Mutating a minibinder against an HTH marR-type domain-containing protein

The target was an HTH marR-type domain-containing protein.

Target sequence: MLFDLLERLTSLTRVWFREHPLLVDIQPIQLSALLYLARCNGYSNTPLAVAEYLGLTKGTVSQSLKALEAKGLLSKSQDARDKRSVHLLLTDEARNLLARVMPPAFLETAAGRMGGQAGELEQLLGDLLRNVQRATDVPSFGLCKTCRFHRQVAGEPFCGLTEEPLARPAIELICREHQFPEASQEQGQ

Starting binder: GLIDLDPKEFEKEAEKMSYEELQKLLKEVTEEYLKVRNDEDQEERYFLLKAQMRIAFKVMDKKKKQ

Folding the sequences together gives this model.
């Protein structure tokens, strides 16, 4: 039953995607890449991180990223300190596109009819996702503020993995190095 | 060295180590990971080191409970 429900919901989301006039020239993988890049931190906006997040090969993702760049929806920037690093940045056009199509109206309407249960559903789906990630040994890609490496140094956010200070808005973003703390694995006791 | 082992062999060796030895191993793995994490030409090593880091934390968490 669980798998059937997920499959049917996914199919309906694909119908919404195919019928949306603003997405006519956008492939599903391309939308997913844009949504990730809109929510990830500066450590996580690389082609390899996009591929890892999507569960796809770098080669498969590379063609989609090239197409998005050609459409003016993302740009590439080399890191000034590490020229081997390529960072992917959303253009204003991409941000405007996402603002106009997200969240999908059909999903907002359906969730609205669930009332307070919508929040409970989101929590349960988050828990399910976390358990699936653990069972399949894939990265969590969670928010920095919930990461085992998230620290406070002199009252300011700090990453214990990179040993670098963090801007406060960045703690609300997805990180490719995210791992849950040891305590979160035992909180259900 | 240990950082060249595939994940299964790495886990076997990590399970033999003390918590303190694992802390030193994790530091070595993390330093190597940070050198390659953005290098498009080292995708294979990136995934290897990332898997080793997750395994090292998993084994350390087990030993901390003992």
């Amino acid at each position: 039953m669980l798998f059937d429900l997920l499959e049917r919901l996914t199919s309906l989301t694909r119908v919404w995607f195919r019928e949306h006039p603003l997405l006519v020239d956008i492939q599903p993988i391309q939308l997913s890449a844009l949504l990730y890049l809109a929510r990830c931190n500066g450590y996580s906006n690389t082609p390899l991180a996009v591929a890892e997040y999507l569960g796809l090969t770098k080669g498969t993702v590379s063609q989609s990223l090239k197409a998005l760049e050609a459409k003016g929806l993302l740009s590439k920037s080399q890191d000034a300190r590490d020229k081997r690093s390529v960072h992917l940045l959303l253009t204003d056009e991409a941000r405007n596109l996402l603002a106009r199509v997200m969240p999908p109206a059909f999903l907002e309407t359906a969730a609205g009819r669930m009332g307070g249960q919508a929040g409970e559903l989101e929590q349960l789906l988050g828990d399910l996702l976390r358990n699936v990630q653990r069972a399949t040994d894939v990265p969590s890609f969670g928010l920095c503020k919930t990461c085992r490496f998230h620290r406070q140094v002199a009252g300011e956010p700090f990453c214990g993995l990179t040993e670098e200070p963090l801007a406060r808005p960045a703690i609300e973003l997805i990180c490719r190095e995210h791992q849950f703390p040891e305590a979160s694995q035992e909180q259900g006791q | 060295g240990l950082i060249d082992l595939d994940p299964k062999e790495f886990e076997k060796e990590a399970e033999k180590m003390s918590y303190e030895e694992l802390q030193k191993l994790l530091k070595e793995v993390t330093e190597e990971y940070l050198k390659v994490r953005n290098d498009e030409d080292q995708e294979e090593r990136y995934f290897l080191l990332k898997a080793q880091m997750r395994i090292a934390f998993k084994v350390m968490d087990k030993k901390k409970k003992q």

All structures and outcomes here were computed, not measured in experiments.

The first candidate gave the binder glutamate in place of Tyr46 and Asp61, lysine in place of Arg54 and valine in place of Lys64. Versus the starting baseline, it was predicted to bind far worse. Tyr46 had rested against the target's Leu48, Glu52 and Arg176, so glutamate there may have repelled Glu52, but no reliable complex emerged to check.

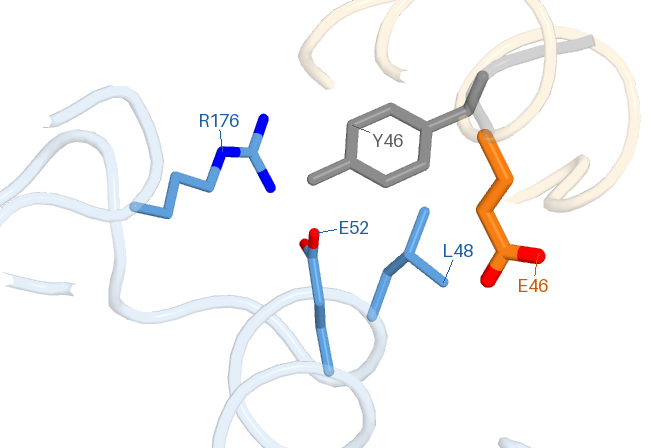
Glutamate in place of Tyr46, overlaid on the earlier pose, with the old side chain gray, the new orange, and target Leu48, Glu52 and Arg176 blue. Each close-up shows one of several predicted models, with close polar atoms joined by dashes; a bond that most other predictions lack is treated as absent in the text.

Next came valine in place of Asn38, arginine in place of Glu40, aspartate in place of Glu43 and glutamate in place of Lys64. Predicted affinity fell sharply, and the binder's placement became uncertain. Valine could not reproduce Asn38's hydrogen bonds to target Ser85 and Arg176, and arginine may have suited the target's positive Lys58 poorly.

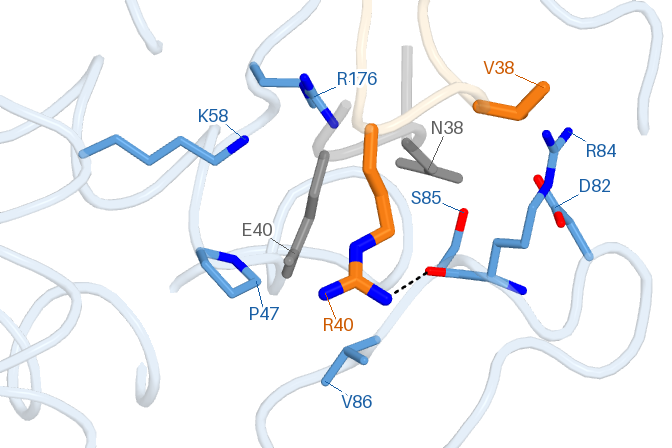
Arginine in place of Glu40 and valine in place of Asn38, with target Lys58, Ser85 and Arg176.

Glutamine in place of Glu40, valine in place of Tyr46, threonine in place of Arg54 and asparagine in place of Lys65 amounted to a neutral change in the prediction. Gln40 kept its backbone hydrogen bond to target Lys58, and Val46 still met target Leu48. Thr54 traded a salt bridge with target Asp137 for a hydrogen bond to Gln179.

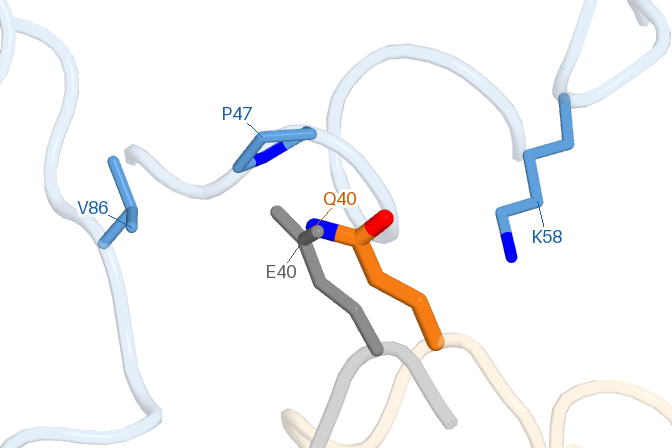
Glutamine in place of Glu40, with target Pro47, Lys58 and Val86.

With lysine in place of Arg37 and Arg54, phenylalanine in place of Tyr46 and glutamate in place of Asp61, modelled binding was far weaker than the baseline's. These conservative mutations left no dependable pose. They removed a hydroxyl bonded to target Glu52 and may have disturbed salt bridges to target Glu177, Asp137 and Arg148.

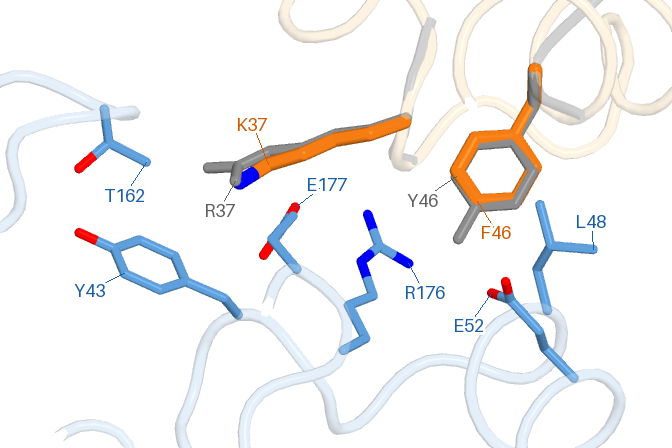
Lysine in place of Arg37 and phenylalanine in place of Tyr46, overlaid on the earlier pose, with target Glu52, Arg176 and Glu177.

Asparagine in place of Lys65, alone, was computed to be affinity-neutral. A glancing contact with target Glu182 became a hydrogen bond, which perhaps offered little over bonding to water.

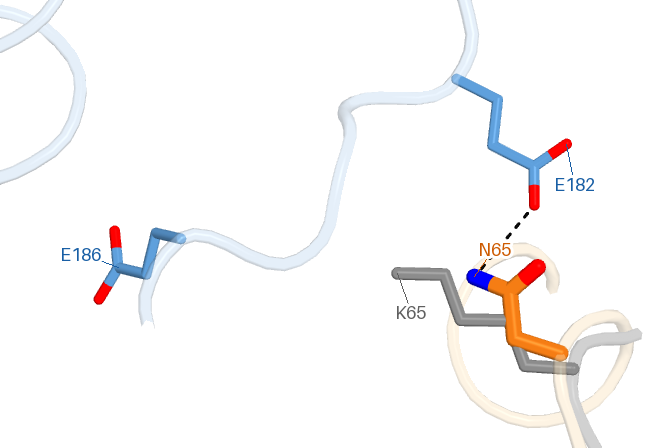
Asparagine in place of Lys65, with target Glu182 and Glu186.

Phenylalanine in place of Gln42 and serine in place of Met53 made for a predicted setback. Phe42 found no lasting partner. Ser53 hydrogen-bonded to target Gln179, but losses elsewhere, including binder Tyr46's bond to target Glu52, may have outweighed that.

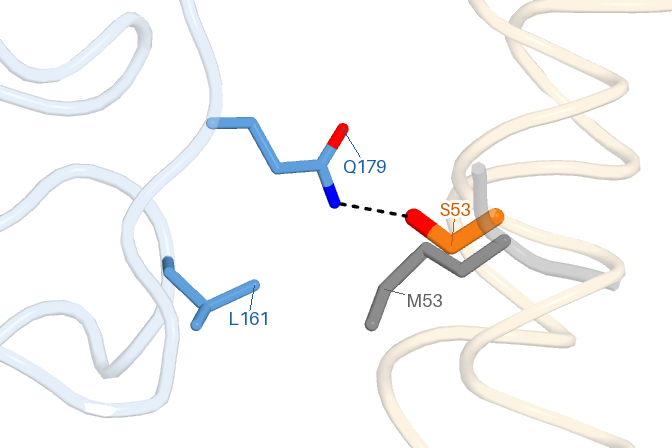
Serine in place of Met53, with target Leu161 and Gln179.

Arginine in place of the binder's Lys58 was predicted to bind better and became the baseline. The lysine had made no sustained contact, whereas arginine formed a salt bridge with target Asp137. Its longer reach and broader charged group probably made the difference.

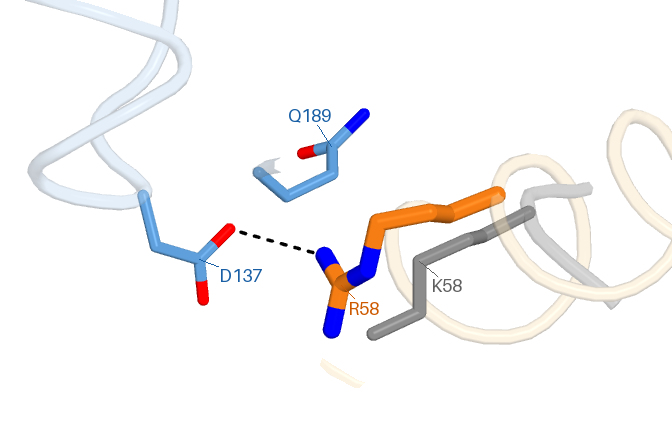
Arginine in place of binder Lys58, with target Asp137 and Gln189.

Arginine in place of Glu31 and alanine in place of Glu43 enhanced computed affinity, and both were kept. Arg31 had no persistent target contact, and Ala43 only grazed target Leu48, where glutamate had packed. Removing a charge beside that leucine may have helped, as may new packing of binder Leu34 on target Leu161 and binder Arg54 on target Val138.

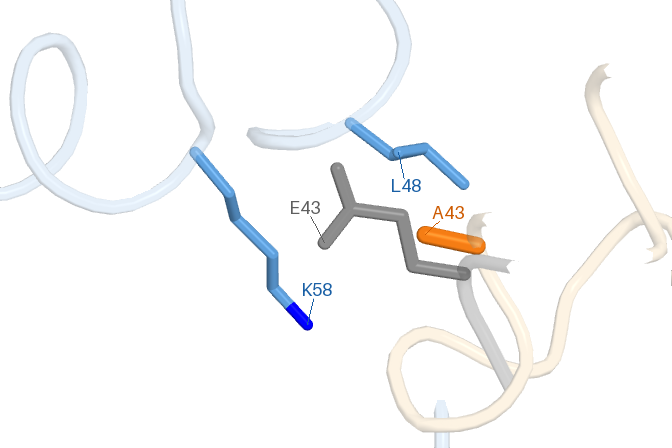
Alanine in place of Glu43, with target Leu48 and Lys58.

Glycine in place of Lys50 and arginine in place of Lys65 were, on balance, predicted to be neutral. Glycine gave up a salt bridge with target Glu52 and a hydrogen bond to target Arg176's backbone, while Arg65 only brushed the target. The contacts did not explain this tolerance.

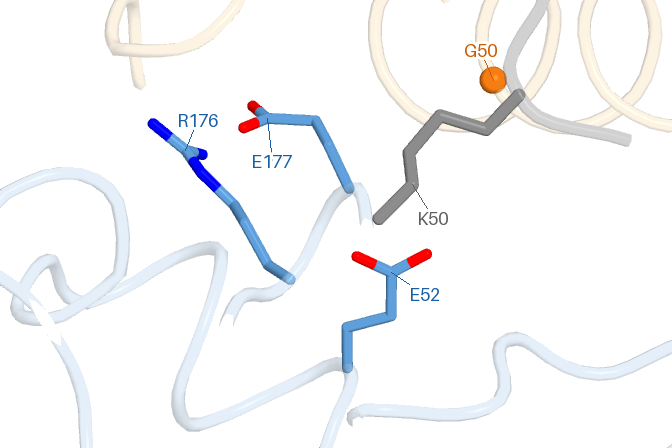
Glycine in place of Lys50, with target Glu52, Arg176 and Glu177.

A candidate with tyrosine in place of Lys50 and aspartate in place of Phe57 was expected to bind far worse than the baseline. It could not be placed reliably. Aspartate removed the ring lying against target Arg148, Phe149 and Gln179, and tyrosine might have crowded target Glu52.

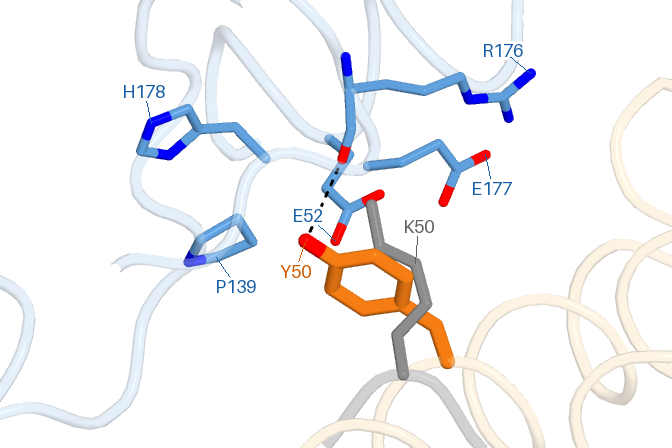
Tyrosine in place of Lys50, with target Glu52, Pro139 and Arg176.

Glutamine in place of Lys50, methionine in place of Arg54, histidine in place of Ile55 and phenylalanine in place of Arg58 greatly reduced predicted affinity. No trustworthy pose resulted. Stripping away the positive charges facing target Glu52 and Asp137 was a plausible cause.

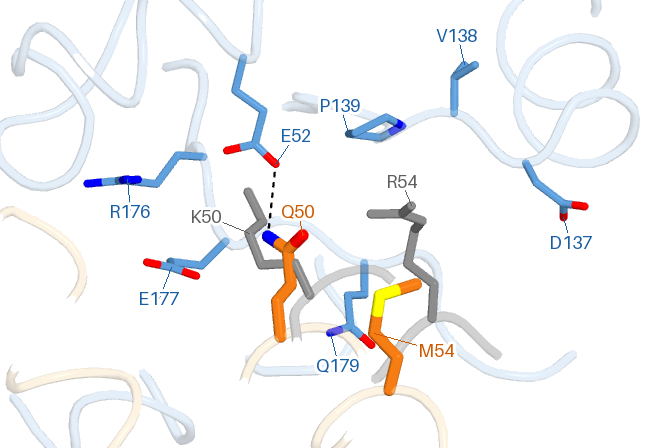
Methionine in place of Arg54 and glutamine in place of Lys50, with target Glu52, Asp137 and Pro139.

Valine in place of Asn38, methionine in place of Glu40, isoleucine in place of Tyr46 and aspartate in place of Phe57 were a large computed setback. The complex was too uncertain to read, but the mutations removed side chains that had hydrogen-bonded to target Arg176 and Glu52, along with the ring against target Phe149.

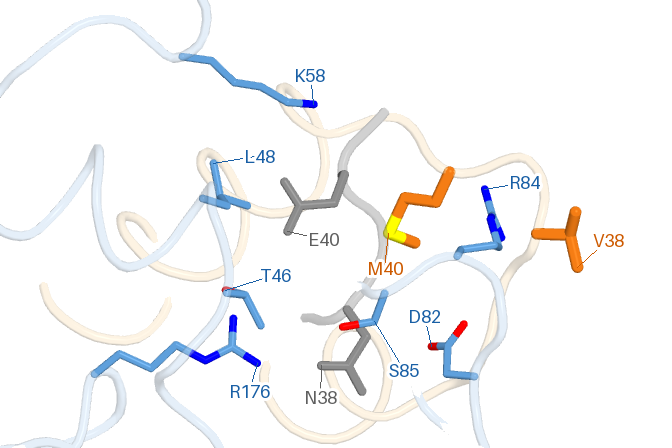
Methionine in place of Glu40 and valine in place of Asn38, overlaid on the earlier pose, with target Leu48, Lys58 and Ser85.

Another candidate carried methionine in place of Glu40, asparagine in place of Met53, glutamine in place of Phe57 and arginine in place of Lys64. Its modelled binding was weaker than the baseline's. Salt bridges to target Lys58, Asp137 and Glu182 disappeared, and Gln57 missed target Phe149. New packing by Met40 on target Pro47 apparently did not compensate.

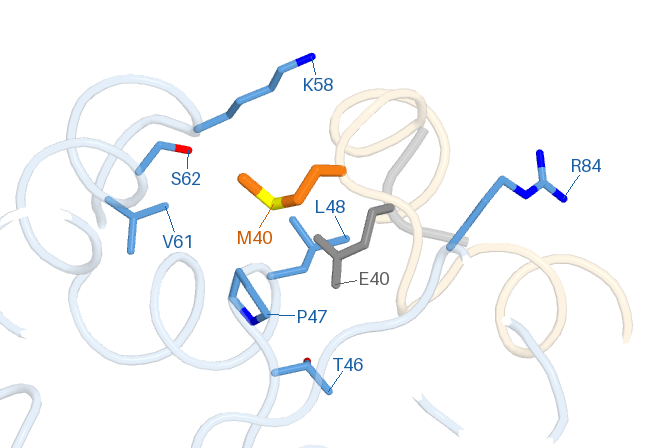
Methionine in place of Glu40, with target Pro47, Leu48 and Lys58.

Alanine in place of Leu26, serine in place of Lys50, histidine in place of Phe57 and arginine in place of Lys65 left predicted affinity about level. His57 preserved the packing against target Arg148, Phe149 and Gln179, suggesting that another flat ring could serve. Ser50 hydrogen-bonded to target Glu52, and Arg65 paired with target Glu182.

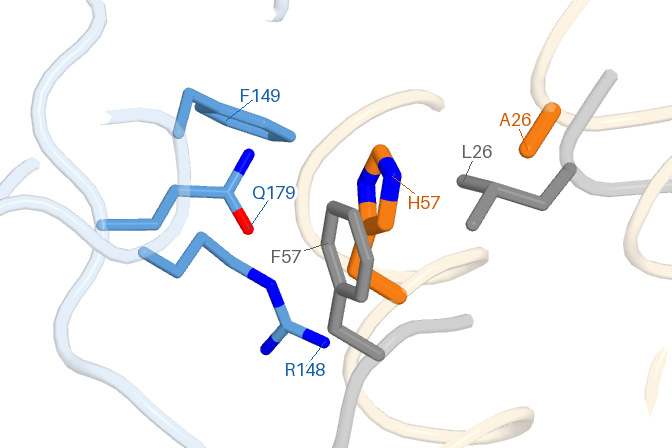
Histidine in place of Phe57 and alanine in place of Leu26, with target Arg148, Phe149 and Gln179.

Glutamine in place of Arg37 was a major predicted setback. It relieved a close approach of positive charges at target Arg176 and even hydrogen-bonded to that residue, but lost the salt bridge to target Glu177. As the only mutation, it suggested that this bridge was worth far more than the repulsion cost.

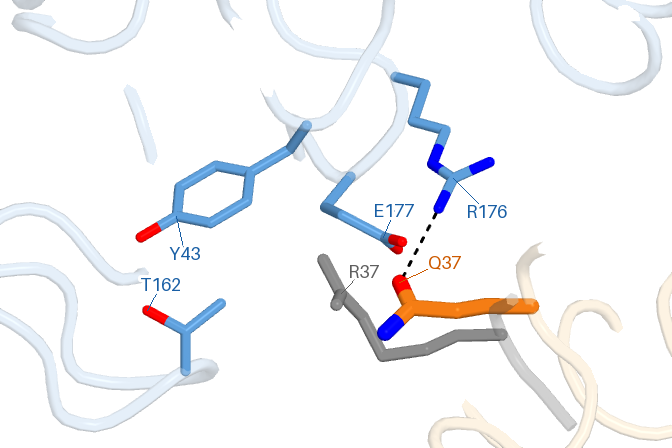
Glutamine in place of Arg37, with target Tyr43, Arg176 and Glu177.

Versus the baseline, asparagine in place of Phe57 was predicted to bind worse. It still touched target Arg148 and hydrogen-bonded to Gln179, but no longer reached Phe149. A small amide seemed a poor substitute for a broad aromatic face.

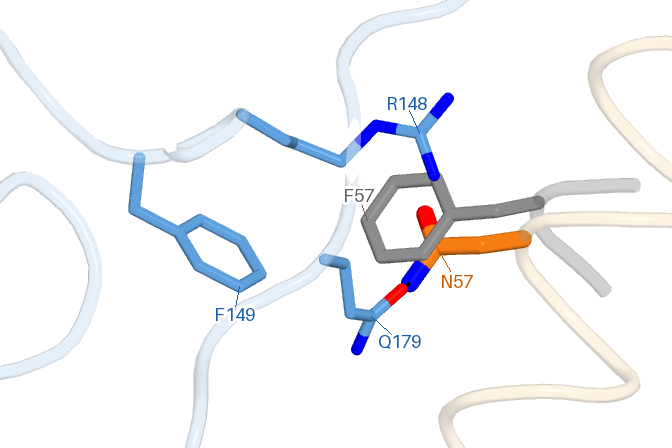
Asparagine in place of Phe57, with target Arg148, Phe149 and Gln179.

Alanine in place of Lys12, phenylalanine in place of Leu34, histidine in place of Lys50 and arginine in place of Lys65 raised computed affinity, and all entered the baseline. Phe34 extended the packing from target Leu161 to Thr162. His50 hydrogen-bonded to target Glu52 and the Arg176 backbone while adding contact with Pro139. Ala12 and Arg65 made little or no contact, so the rings were the likelier contributors, though neither was tested alone.

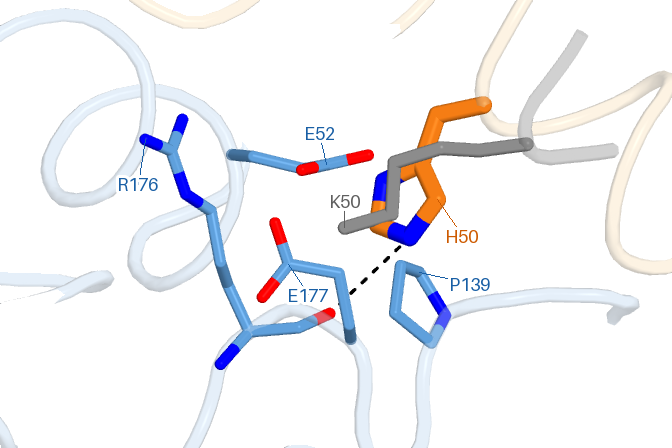
Histidine in place of Lys50, with target Glu52, Pro139 and Arg176.

Alanine in place of Phe34 and serine in place of His50 came out as a setback in the prediction. Ala34 lost hold of target Leu161 and Thr162, and Ser50 scarcely reached target Glu52, consistent with at least one ring supplying useful contact.

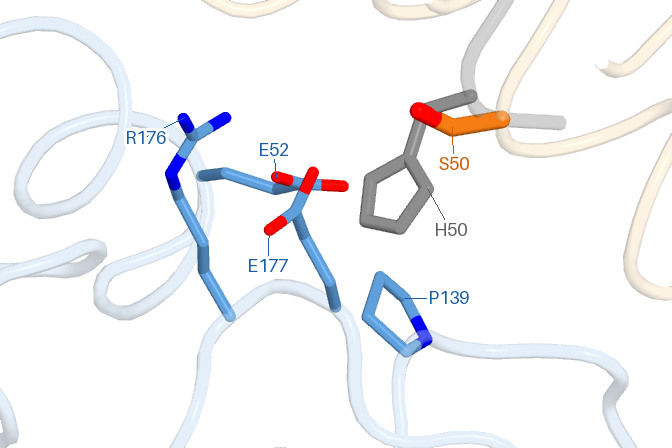
Serine in place of His50, with target Glu52, Pro139 and Arg176.

The best design overall carried Ala12, Arg31, Phe34, Ala43, His50, Arg58 and Arg65. It was predicted to bind far better than the start, with a confidently modelled interface.

Its sequence: GLIDLDPKEFEAEAEKMSYEELQKLLKEVTREYFKVRNDEDQAERYFLLHAQMRIAFRVMDKKKRQ

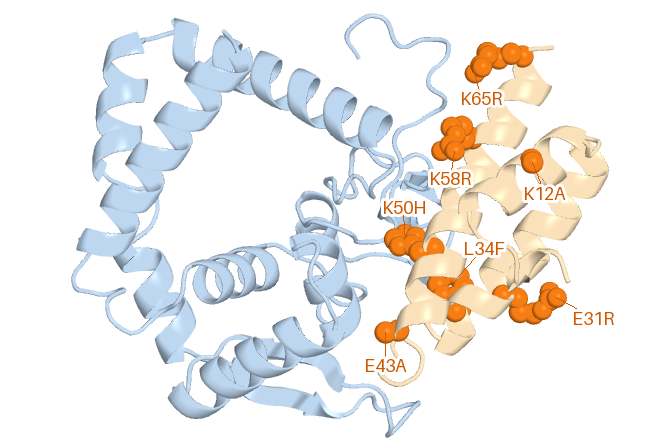
The whole final complex, with the target pale blue, the binder pale orange and the mutated side chains as orange spheres.

The predictions most clearly favored arginine at binder position 37 for target Glu177, arginine at 58 for target Asp137, and an aromatic ring at 57 against target Arg148, Phe149 and Gln179. With support only from combined mutations, they also favored phenylalanine at 34 against target Leu161 and Thr162, histidine at 50 by target Glu52 and Pro139, and a small, uncharged residue at 43.

The best design also retained Tyr33 against target Glu177, Tyr46 across target Leu48, Glu52 and Arg176, Arg54 by target Glu52 and Asp137, and a polar, acidic loop at 38 to 41 facing target Lys58, Arg84 and Ser85. The predictions argued against neutralizing position 37 or putting a non-aromatic polar residue at 57 and, less directly, against valine at 38, shrinking 34 and 50 together, or removing the positive charges at 50, 54 and 58 at once.